Student: The target is a CBS domain protein from Halobacteria: MSLDDLMRTDVVTTAPETPVDKVAAVMRDENVGSVVVVADGTPVGLVTDRDIAVRVAAGGEDPSTLTAESAMTPDPVTVDDDTGVFDLCTTMCDHEVRRMPVTDDGELVGIVTLDDLIVLLTAELGNLAGVIGAESPPY

The starting antibody Fv, numbered sequentially along each chain, is: VH: QVQLQQPGAELVKPGASVRLSCKASGYTITNYGIYWVRQRPGQGLQSIGGIRPATGNTNFNERFKTKATLTVDKSSSIAYLQLNSLTSEDSAVYYCTRDEFYSIDDIFAYWGQGTLVTVSA VL: DIQMTQTTSSLSASLGDRVTISCRASQDVNNMLNWYQQKPDGTVKLLIYYASKLHSGVSSRFSGSGSGTDYSLTIKNLEQEDIATYFCQQSYRRPVTFGGGTKLEIK

The predicted pose of the binder on its target:
């Protein structure tokens, strides 16, 4: 199974300069909880609705002057589009992340999430359990 | 290369509907938003709205919410703008556009050549 | 809706000149201001985004400046290919809106 079959290619992105109130409005309009910050085709950060809530609602910062670059988690953990599923799981575990941009020669081509990975692995485990049940003696 | 191909002209009668096509090539249509812009004769550009092909989600300029319907046929890579209840005020050039990224920044990097819609009896 | 005003509807200049086209927004657009070139045949091309960033493949003869409500596009060393109508567009608030355009002619 290749990463191309797992990743989402309709990644919602923004530029580093975009004001956070615009980012939040787009999160609402696109029904997403995170936006990848891209510079010259390269993922440079990730902004979540939690980041905005913390900086604006709790921190009192003006969302019209706060930029995506200022609010983002910089240098997101990424994977290459040729990464195997097991290496992907190891990377997520090692870095304790729930989502990773997917790149091809440093350029953004998709995103992979823990939720999608769990759904995929659960479906594959279901398929394998079916084989075991068909061939294994009942107890 | 990215291309957005539109037919050159449509002649329609008042009260009718028309469906304008925008054929996307050189990229995967589901990866980017498609937006529509109108230009009446001798006037500036006016946003109609956009569609996210992967989800079917639309956003409209409120002025066009009842006039226009946006759809995408993913298998043929064609986006559609349907205009209803046409009047002479709807005579214009209609452009489809695409952003540089699947970006929420509403920056229109790629443009079709436009379709001239003429509404006359 | 944010209204965009280009008070100069047409402008004549000579080859090699420097020209400046102005654009004013009805409210602060937070540098989310883009510039487009529409050739006489109807072809539209993005020139500048985020007020001052040059789009890939666009000549460095074009530059953008401004902030808040007041923005401008500057074209230096005017060439014949620059005959076009130039539109500003704000992308800060939906629906996005365009200026009325400034038609540039070479005399």
């Amino acid at each position: 199974m290749s990463l191309d079959d797992l990743m989402r290619t309709d990644v919602v992105t923004t530029a580093p300069e975009t004001p956070v109130d615009k980012v939040a409005a787009v999160m609402r309009d696109e029904n997403v909880g995170s936006v990848v910050v891209v510079a010259d085709g390269t993922p440079v950060g990730l902004v979540t609705d939690r980041d905005i809530a913390v900086r604006v609602a709790a921190g009192g910062e003006d969302p019209s002057t706060l930029t995506a670059e200022s609010a983002m988690t910089p240098d997101p953990v990424t994977v290459d589009d040729d990464t195997g599923v097991f290496d992907l799981c190891t990377t997520m575990c090692d870095h304790e992340v729930r989502r990773m941009p997917v790149t091809d020669d440093g350029e953004l081509v998709g995103i992979v999430t823990l939720d999608d990975l769990i759904v995929l692995l659960t479906a594959e485990l279901g398929n394998l359990a079916g084989v075991i049940g068909a061939e294994s003696p009942p107890y | 290369q990215v291309q957005l191909q539109q037919p050159g002209a449509e002649l329609v009668k008042p009260g009718a509907s028309v469906r304008l096509s925008c054929k996307a090539s050189g990229y995967t249509i589901t990866n980017y938003g498609i937006y529509w812009v109108r230009q009446r004769p001798g006037q500036g550009l006016q946003s109609i709205g956009g569609i996210r092909p992967a989800t079917g989600n639309t956003n409209f300029n409120e002025r066009f919410k009842t006039k226009a319907t946006l759809t995408v046929d993913k298998s043929s890579s064609i986006a559609y703008l349907q205009l209803n209840s046409l009047t002479s005020e709807d005579s214009a050039v209609y452009y489809c556009t695409r952003d540089e990224f699947y970006s929420i920044d509403d920056i229109f990097a790629y443009w079709g050549q436009g379709t001239l819609v003429t509404v006359s009896a | 809706d944010i209204q965009m005003t280009q008070t100069t509807s047409s402008l004549s200049a000579s080859l090699g000149d420097r020209v400046t086209i102005s654009c004013r927004a009805s409210q602060d657009v937070n540098n989310m201001l883009n510039w487009y070139q529409q050739k006489p045949d109807g072809t539209v091309k993005l020139l500048i985004y985020y007020a001052s960033k040059l789009h890939s493949g666009v000549s460095s003869r074009f530059s953008g400046s401004g902030s808040g409500t007041d923005y401008s596009l500057t074209i230096k060393n005017l060439e014949q290919e620059d005959i076009a109508t130039y539109f500003c567009q704000q992308s800060y608030r939906r629906p996005v809106t365009f200026g009325g355009g400034t038609k540039l002619e070479i005399k």

Tutor: All the structures and binding effects here are predictions, and none is measured.

Student: Should heavy-chain Y102N, in CDR-H3, be considered a gain-of-binding variant?

Tutor: No, predicted binding is neutral. The tyrosine rests against target D10 and V11, while asparagine hydrogen-bonds to the V11 backbone and leans on T13. Light-chain R94 also loses its salt bridge to target D29. Gains and losses may cancel, and the parent sequence stays.

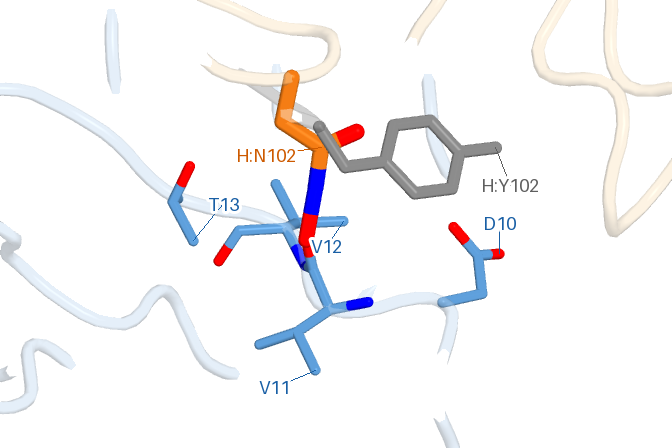
Heavy-chain Y102N beside target D10 to T13, with the old side chain gray, the new one orange and target residues blue. Only one of the repeated predictions is pictured each time, with dashes for its possible hydrogen bonds; the discussion ignores those that don't recur across predictions.

Student: Is heavy-chain S103K predicted to be the better binder?

Tutor: Yes, predicted better. This CDR-H3 serine only grazes the target. Lysine forms a salt bridge with target D10, and the residue now hydrogen-bonds with V11 and T13. Neighbouring heavy-chain Y102 gains contact with target T14 and A15, so a better-seated loop may matter alongside the charge. This becomes the parent sequence.

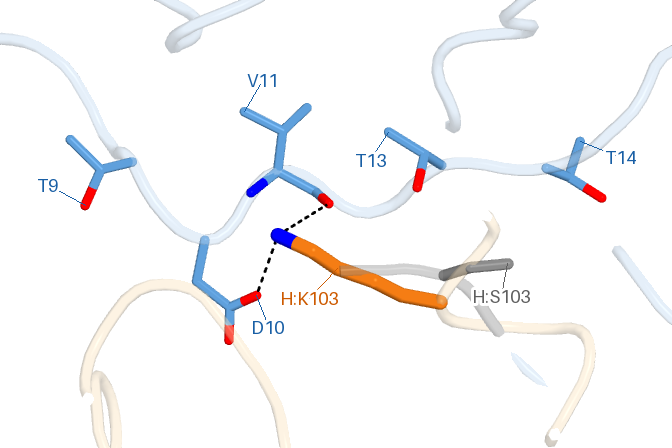
Heavy-chain S103K with target D10, V11 and T13.

Student: What happens to binding with light-chain Y50F, in CDR-L2?

Tutor: Predicted binding improves. Removing the hydroxyl costs a hydrogen bond to target T18, but the ring stays against A15, and heavy-chain D105 now nestles against T18. Perhaps the hydroxyl is dispensable because D105 already hydrogen-bonds to that threonine. The replacement is kept.

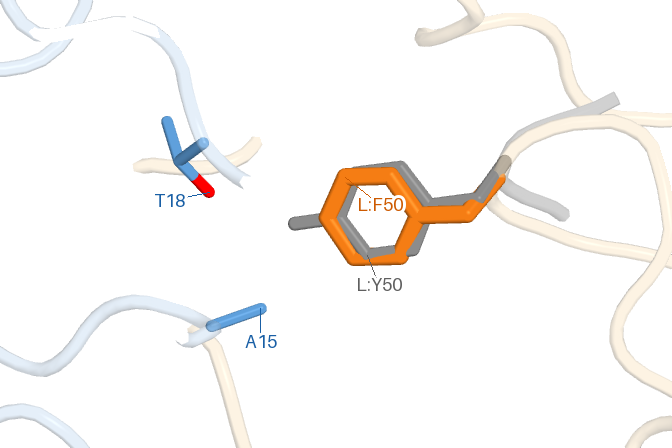
Light-chain Y50F with target A15 and T18.

Student: Would light-chain Y92L, in CDR-L3, count as a gain of binding?

Tutor: No, it is predicted to lose binding. Tyrosine covers target P19, D21 and K22 and hydrogen-bonds to D21. Leucine, shorter and without a polar tip, hardly reaches them, which probably explains the loss. Y92 stays.

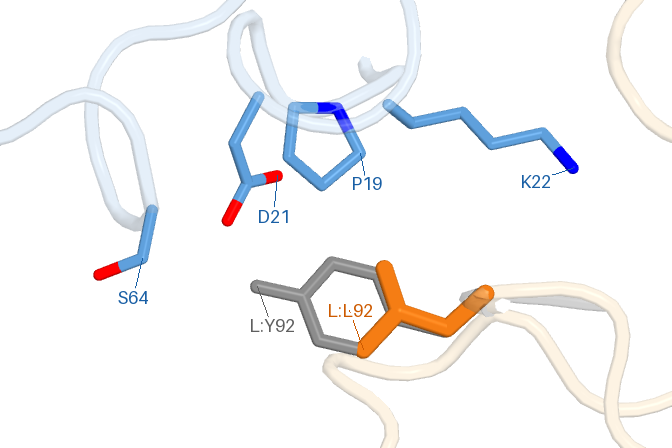
Light-chain Y92L with target P19, D21 and K22.

Student: The next round combines heavy-chain N31D, F101K and K103S. Is that the better binder?

Tutor: Yes, predicted better. Position 31, in CDR-H1, keeps its hydrogen bond to target T9, and position 101 keeps its backbone bond to T13. The restored serine at 103 gives up the salt bridge to target D10 but hydrogen-bonds to the backbone of V11 and T13, so lysine there is apparently not essential. No single replacement can take the credit, and all three enter the parent sequence.

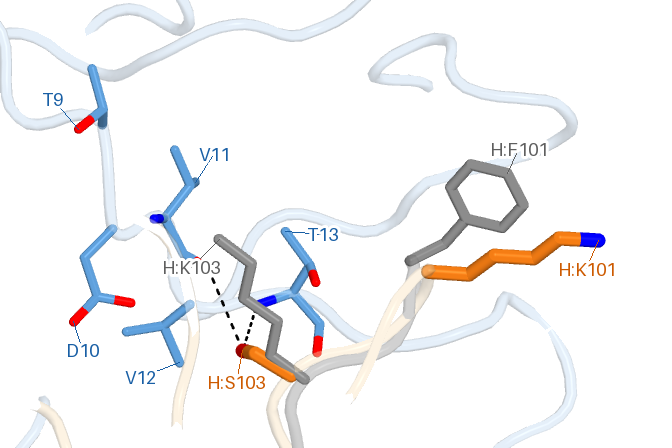
Heavy-chain K103S and F101K with target T9 to T13.

Student: How does binding respond to heavy-chain Y102L?

Tutor: It is expected to deteriorate. In this parent sequence, tyrosine lies against target T14, A15 and V38. Leucine keeps T14 and A15 but misses V38, and heavy-chain D105 loses its close fit with target T18. The ring's reach seems useful here, although asparagine is tolerated in the starting background. Y102 is retained.

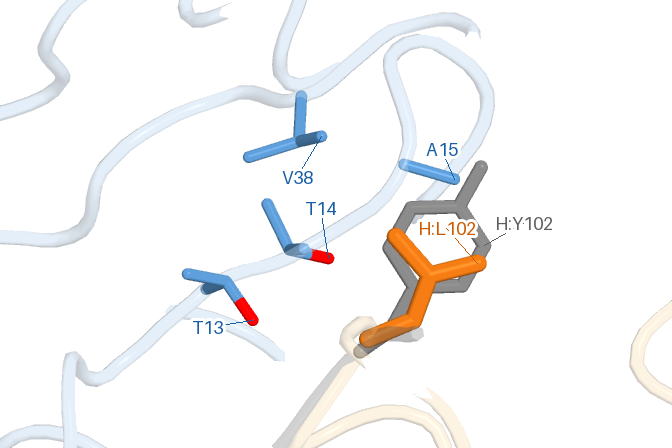
Heavy-chain Y102L with target T14, A15 and V38.

Student: Is heavy-chain D31T a gain-of-binding variant?

Tutor: No, computed binding is neutral. Threonine preserves the hydrogen bond to target T9 and adds some packing there. Asparagine, aspartate and threonine all make that bond, which suggests a small polar group suffices. The parent sequence keeps D31.

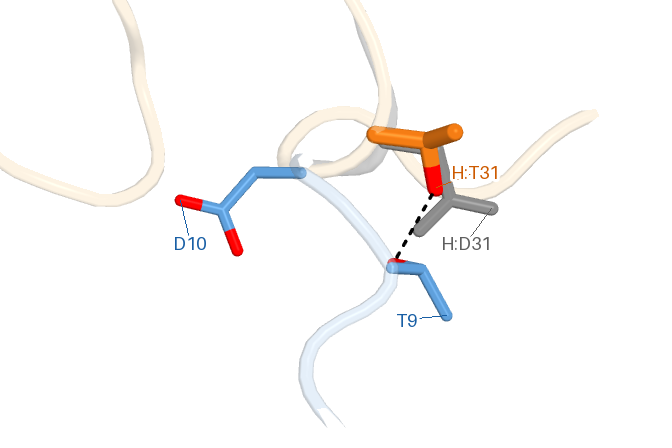
Heavy-chain D31T with target T9 and D10.

Student: Does light-chain R93G, in CDR-L3, make the better binder?

Tutor: No, it is predicted to be far worse. Arginine forms a salt bridge with target D21, while glycine makes no lasting contact. Losing that charge pair is the likely cause, and glycine may also loosen the loop. R93 stays.

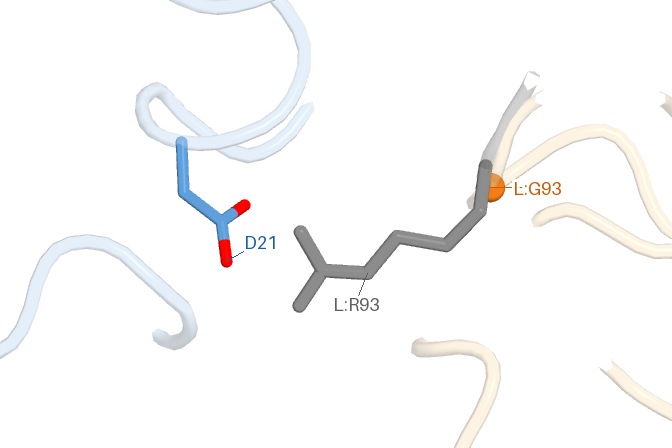
Light-chain R93G with target D21.

Student: What happens with heavy-chain I104V and D106L together with light-chain Y92R?

Tutor: Predicted binding deteriorates sharply. At heavy-chain 104, the shorter valine still touches target T14 and V26 but loses V23 and V35. Leucine at 106 abandons the salt bridge to target K22. The light-chain arginine pairs with target D21 and bonds to the S64 backbone, but no longer covers K22. Lost nonpolar contact and lost charge pairing could both contribute, though their shares cannot be separated. None is kept.

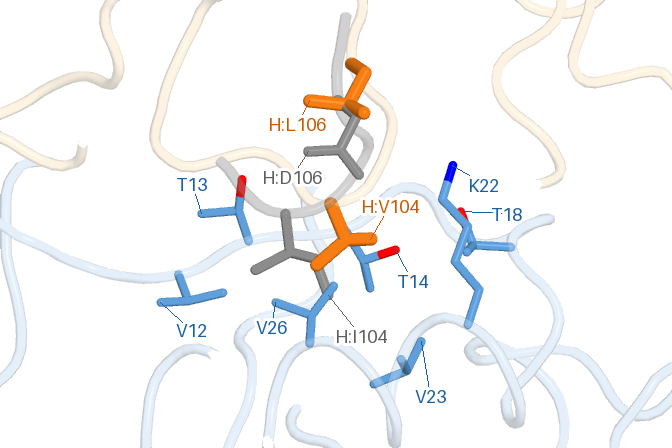
Heavy-chain I104V and D106L with target T14, K22, V23 and V26.

Student: Should light-chain R94Y be considered a gain of binding?

Tutor: No, the predicted loss is large. Although this CDR-L3 arginine sits near the like charge of target K22, it lies along V26 and forms a salt bridge with E30. Tyrosine only brushes K22, and heavy-chain Y102 slips off target T14 and A15. Arginine's contacts seem to outweigh any repulsion, and it stays.

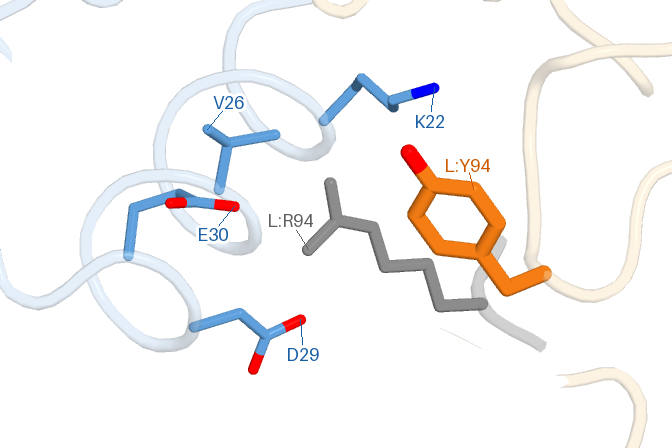
Light-chain R94Y with target K22, V26, D29 and E30.

Student: Is the heavy-chain I104K variant the better binder?

Tutor: No, predicted far worse. Isoleucine fits against target T14, V23, V26 and V35, and shares a backbone hydrogen bond with T13. Lysine gives these up for a salt bridge with D10 and a bond to the V11 backbone. That valine-rich patch probably suits a charged group poorly, and the new bonds do not compensate. I104 remains.

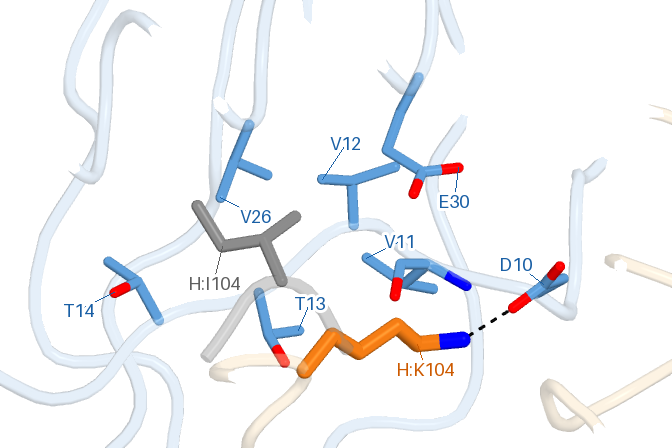
Heavy-chain I104K with target D10, V11, T14 and V26.

Student: What happens to binding with heavy-chain D105Y plus light-chain N30L and S91D?

Tutor: Modelled binding deteriorates greatly, and the antibody shifts on the target. Heavy-chain D105 hydrogen-bonds to target T14, T18 and the A15 backbone, whereas tyrosine lies against V12, V26 and E30. In CDR-L1, leucine at 30 keeps contact with target P19 but loses the hydrogen bond to S64. Light-chain 91 retains its backbone bond to target K22. Losing the aspartate's network is a plausible cause, but this round does not isolate it. The parent sequence is unchanged.

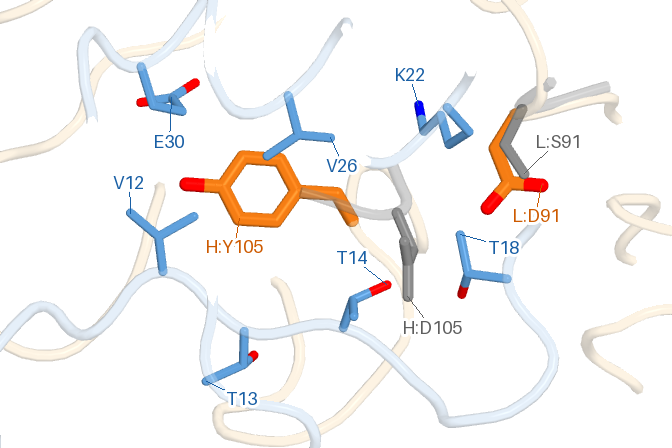
Heavy-chain D105Y and light-chain S91D with target T14, T18, K22 and V26.

Student: Does light-chain R94A qualify as a gain-of-binding variant?

Tutor: No, it is predicted to lose a great deal of binding. Alanine removes the like charge near target K22 but reaches neither V26 nor E30, and heavy-chain Y102 again leaves its patch. With both a small and a bulky replacement faring badly, size alone seems not to be the issue. R94 stays.

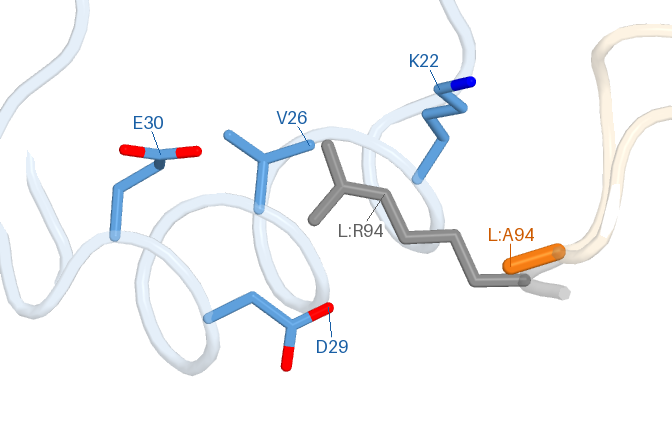
Light-chain R94A with target K22, V26, D29 and E30.

Student: Is light-chain R94E predicted to be the better binder?

Tutor: No, predicted far worse. Glutamate could in principle pair with target K22, but it holds no contact, and acidic D29 and E30 may repel it. Heavy-chain I104 also loses target V35. Every replacement here forfeits the V26 contact and the E30 salt bridge, the likeliest shared explanation. It is not adopted.

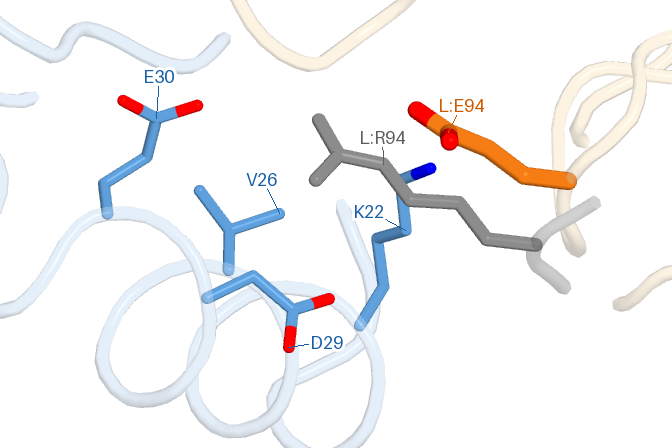
Light-chain R94E with target K22, V26, D29 and E30.

Student: Which design is best overall?

Tutor: The one carrying heavy-chain N31D and F101K and light-chain Y50F, with heavy-chain 103 back to serine. It is predicted to bind far better than the start, with a confidently modelled interface: VH: QVQLQQPGAELVKPGASVRLSCKASGYTITDYGIYWVRQRPGQGLQSIGGIRPATGNTNFNERFKTKATLTVDKSSSIAYLQLNSLTSEDSAVYYCTRDEKYSIDDIFAYWGQGTLVTVSA VL: DIQMTQTTSSLSASLGDRVTISCRASQDVNNMLNWYQQKPDGTVKLLIYFASKLHSGVSSRFSGSGSGTDYSLTIKNLEQEDIATYFCQQSYRRPVTFGGGTKLEIK

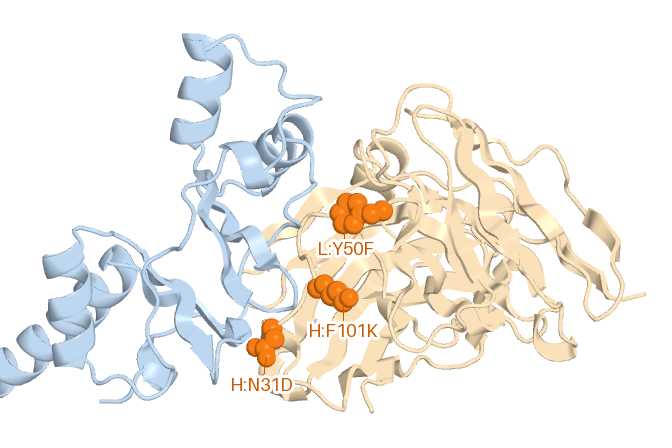
The final complex, with the target pale blue, the binder pale orange and side chains that differ from the start as orange spheres.

Student: What does this target want from a binder?

Tutor: The predictions favor a CDR-H3 that hydrogen-bonds along target V11 to A15, with nonpolar heavy-chain I104 against the valine patch and the Y102 ring reaching target V38. Heavy-chain D105 and D106 pair with the target's threonines and K22, respectively, and look worth keeping, though they are only replaced in combinations.

On the light chain, the predictions favor arginines at 93 and 94 for target D21 and E30, tyrosine at 92 over target P19 to K22, and phenylalanine at 50 against target A15. Heavy-chain 31 accepts either aspartate or threonine. They disfavor removing those arginines, swapping light-chain Y92 or heavy-chain Y102 for leucine, and putting lysine at heavy-chain 104, even though it gains a salt bridge.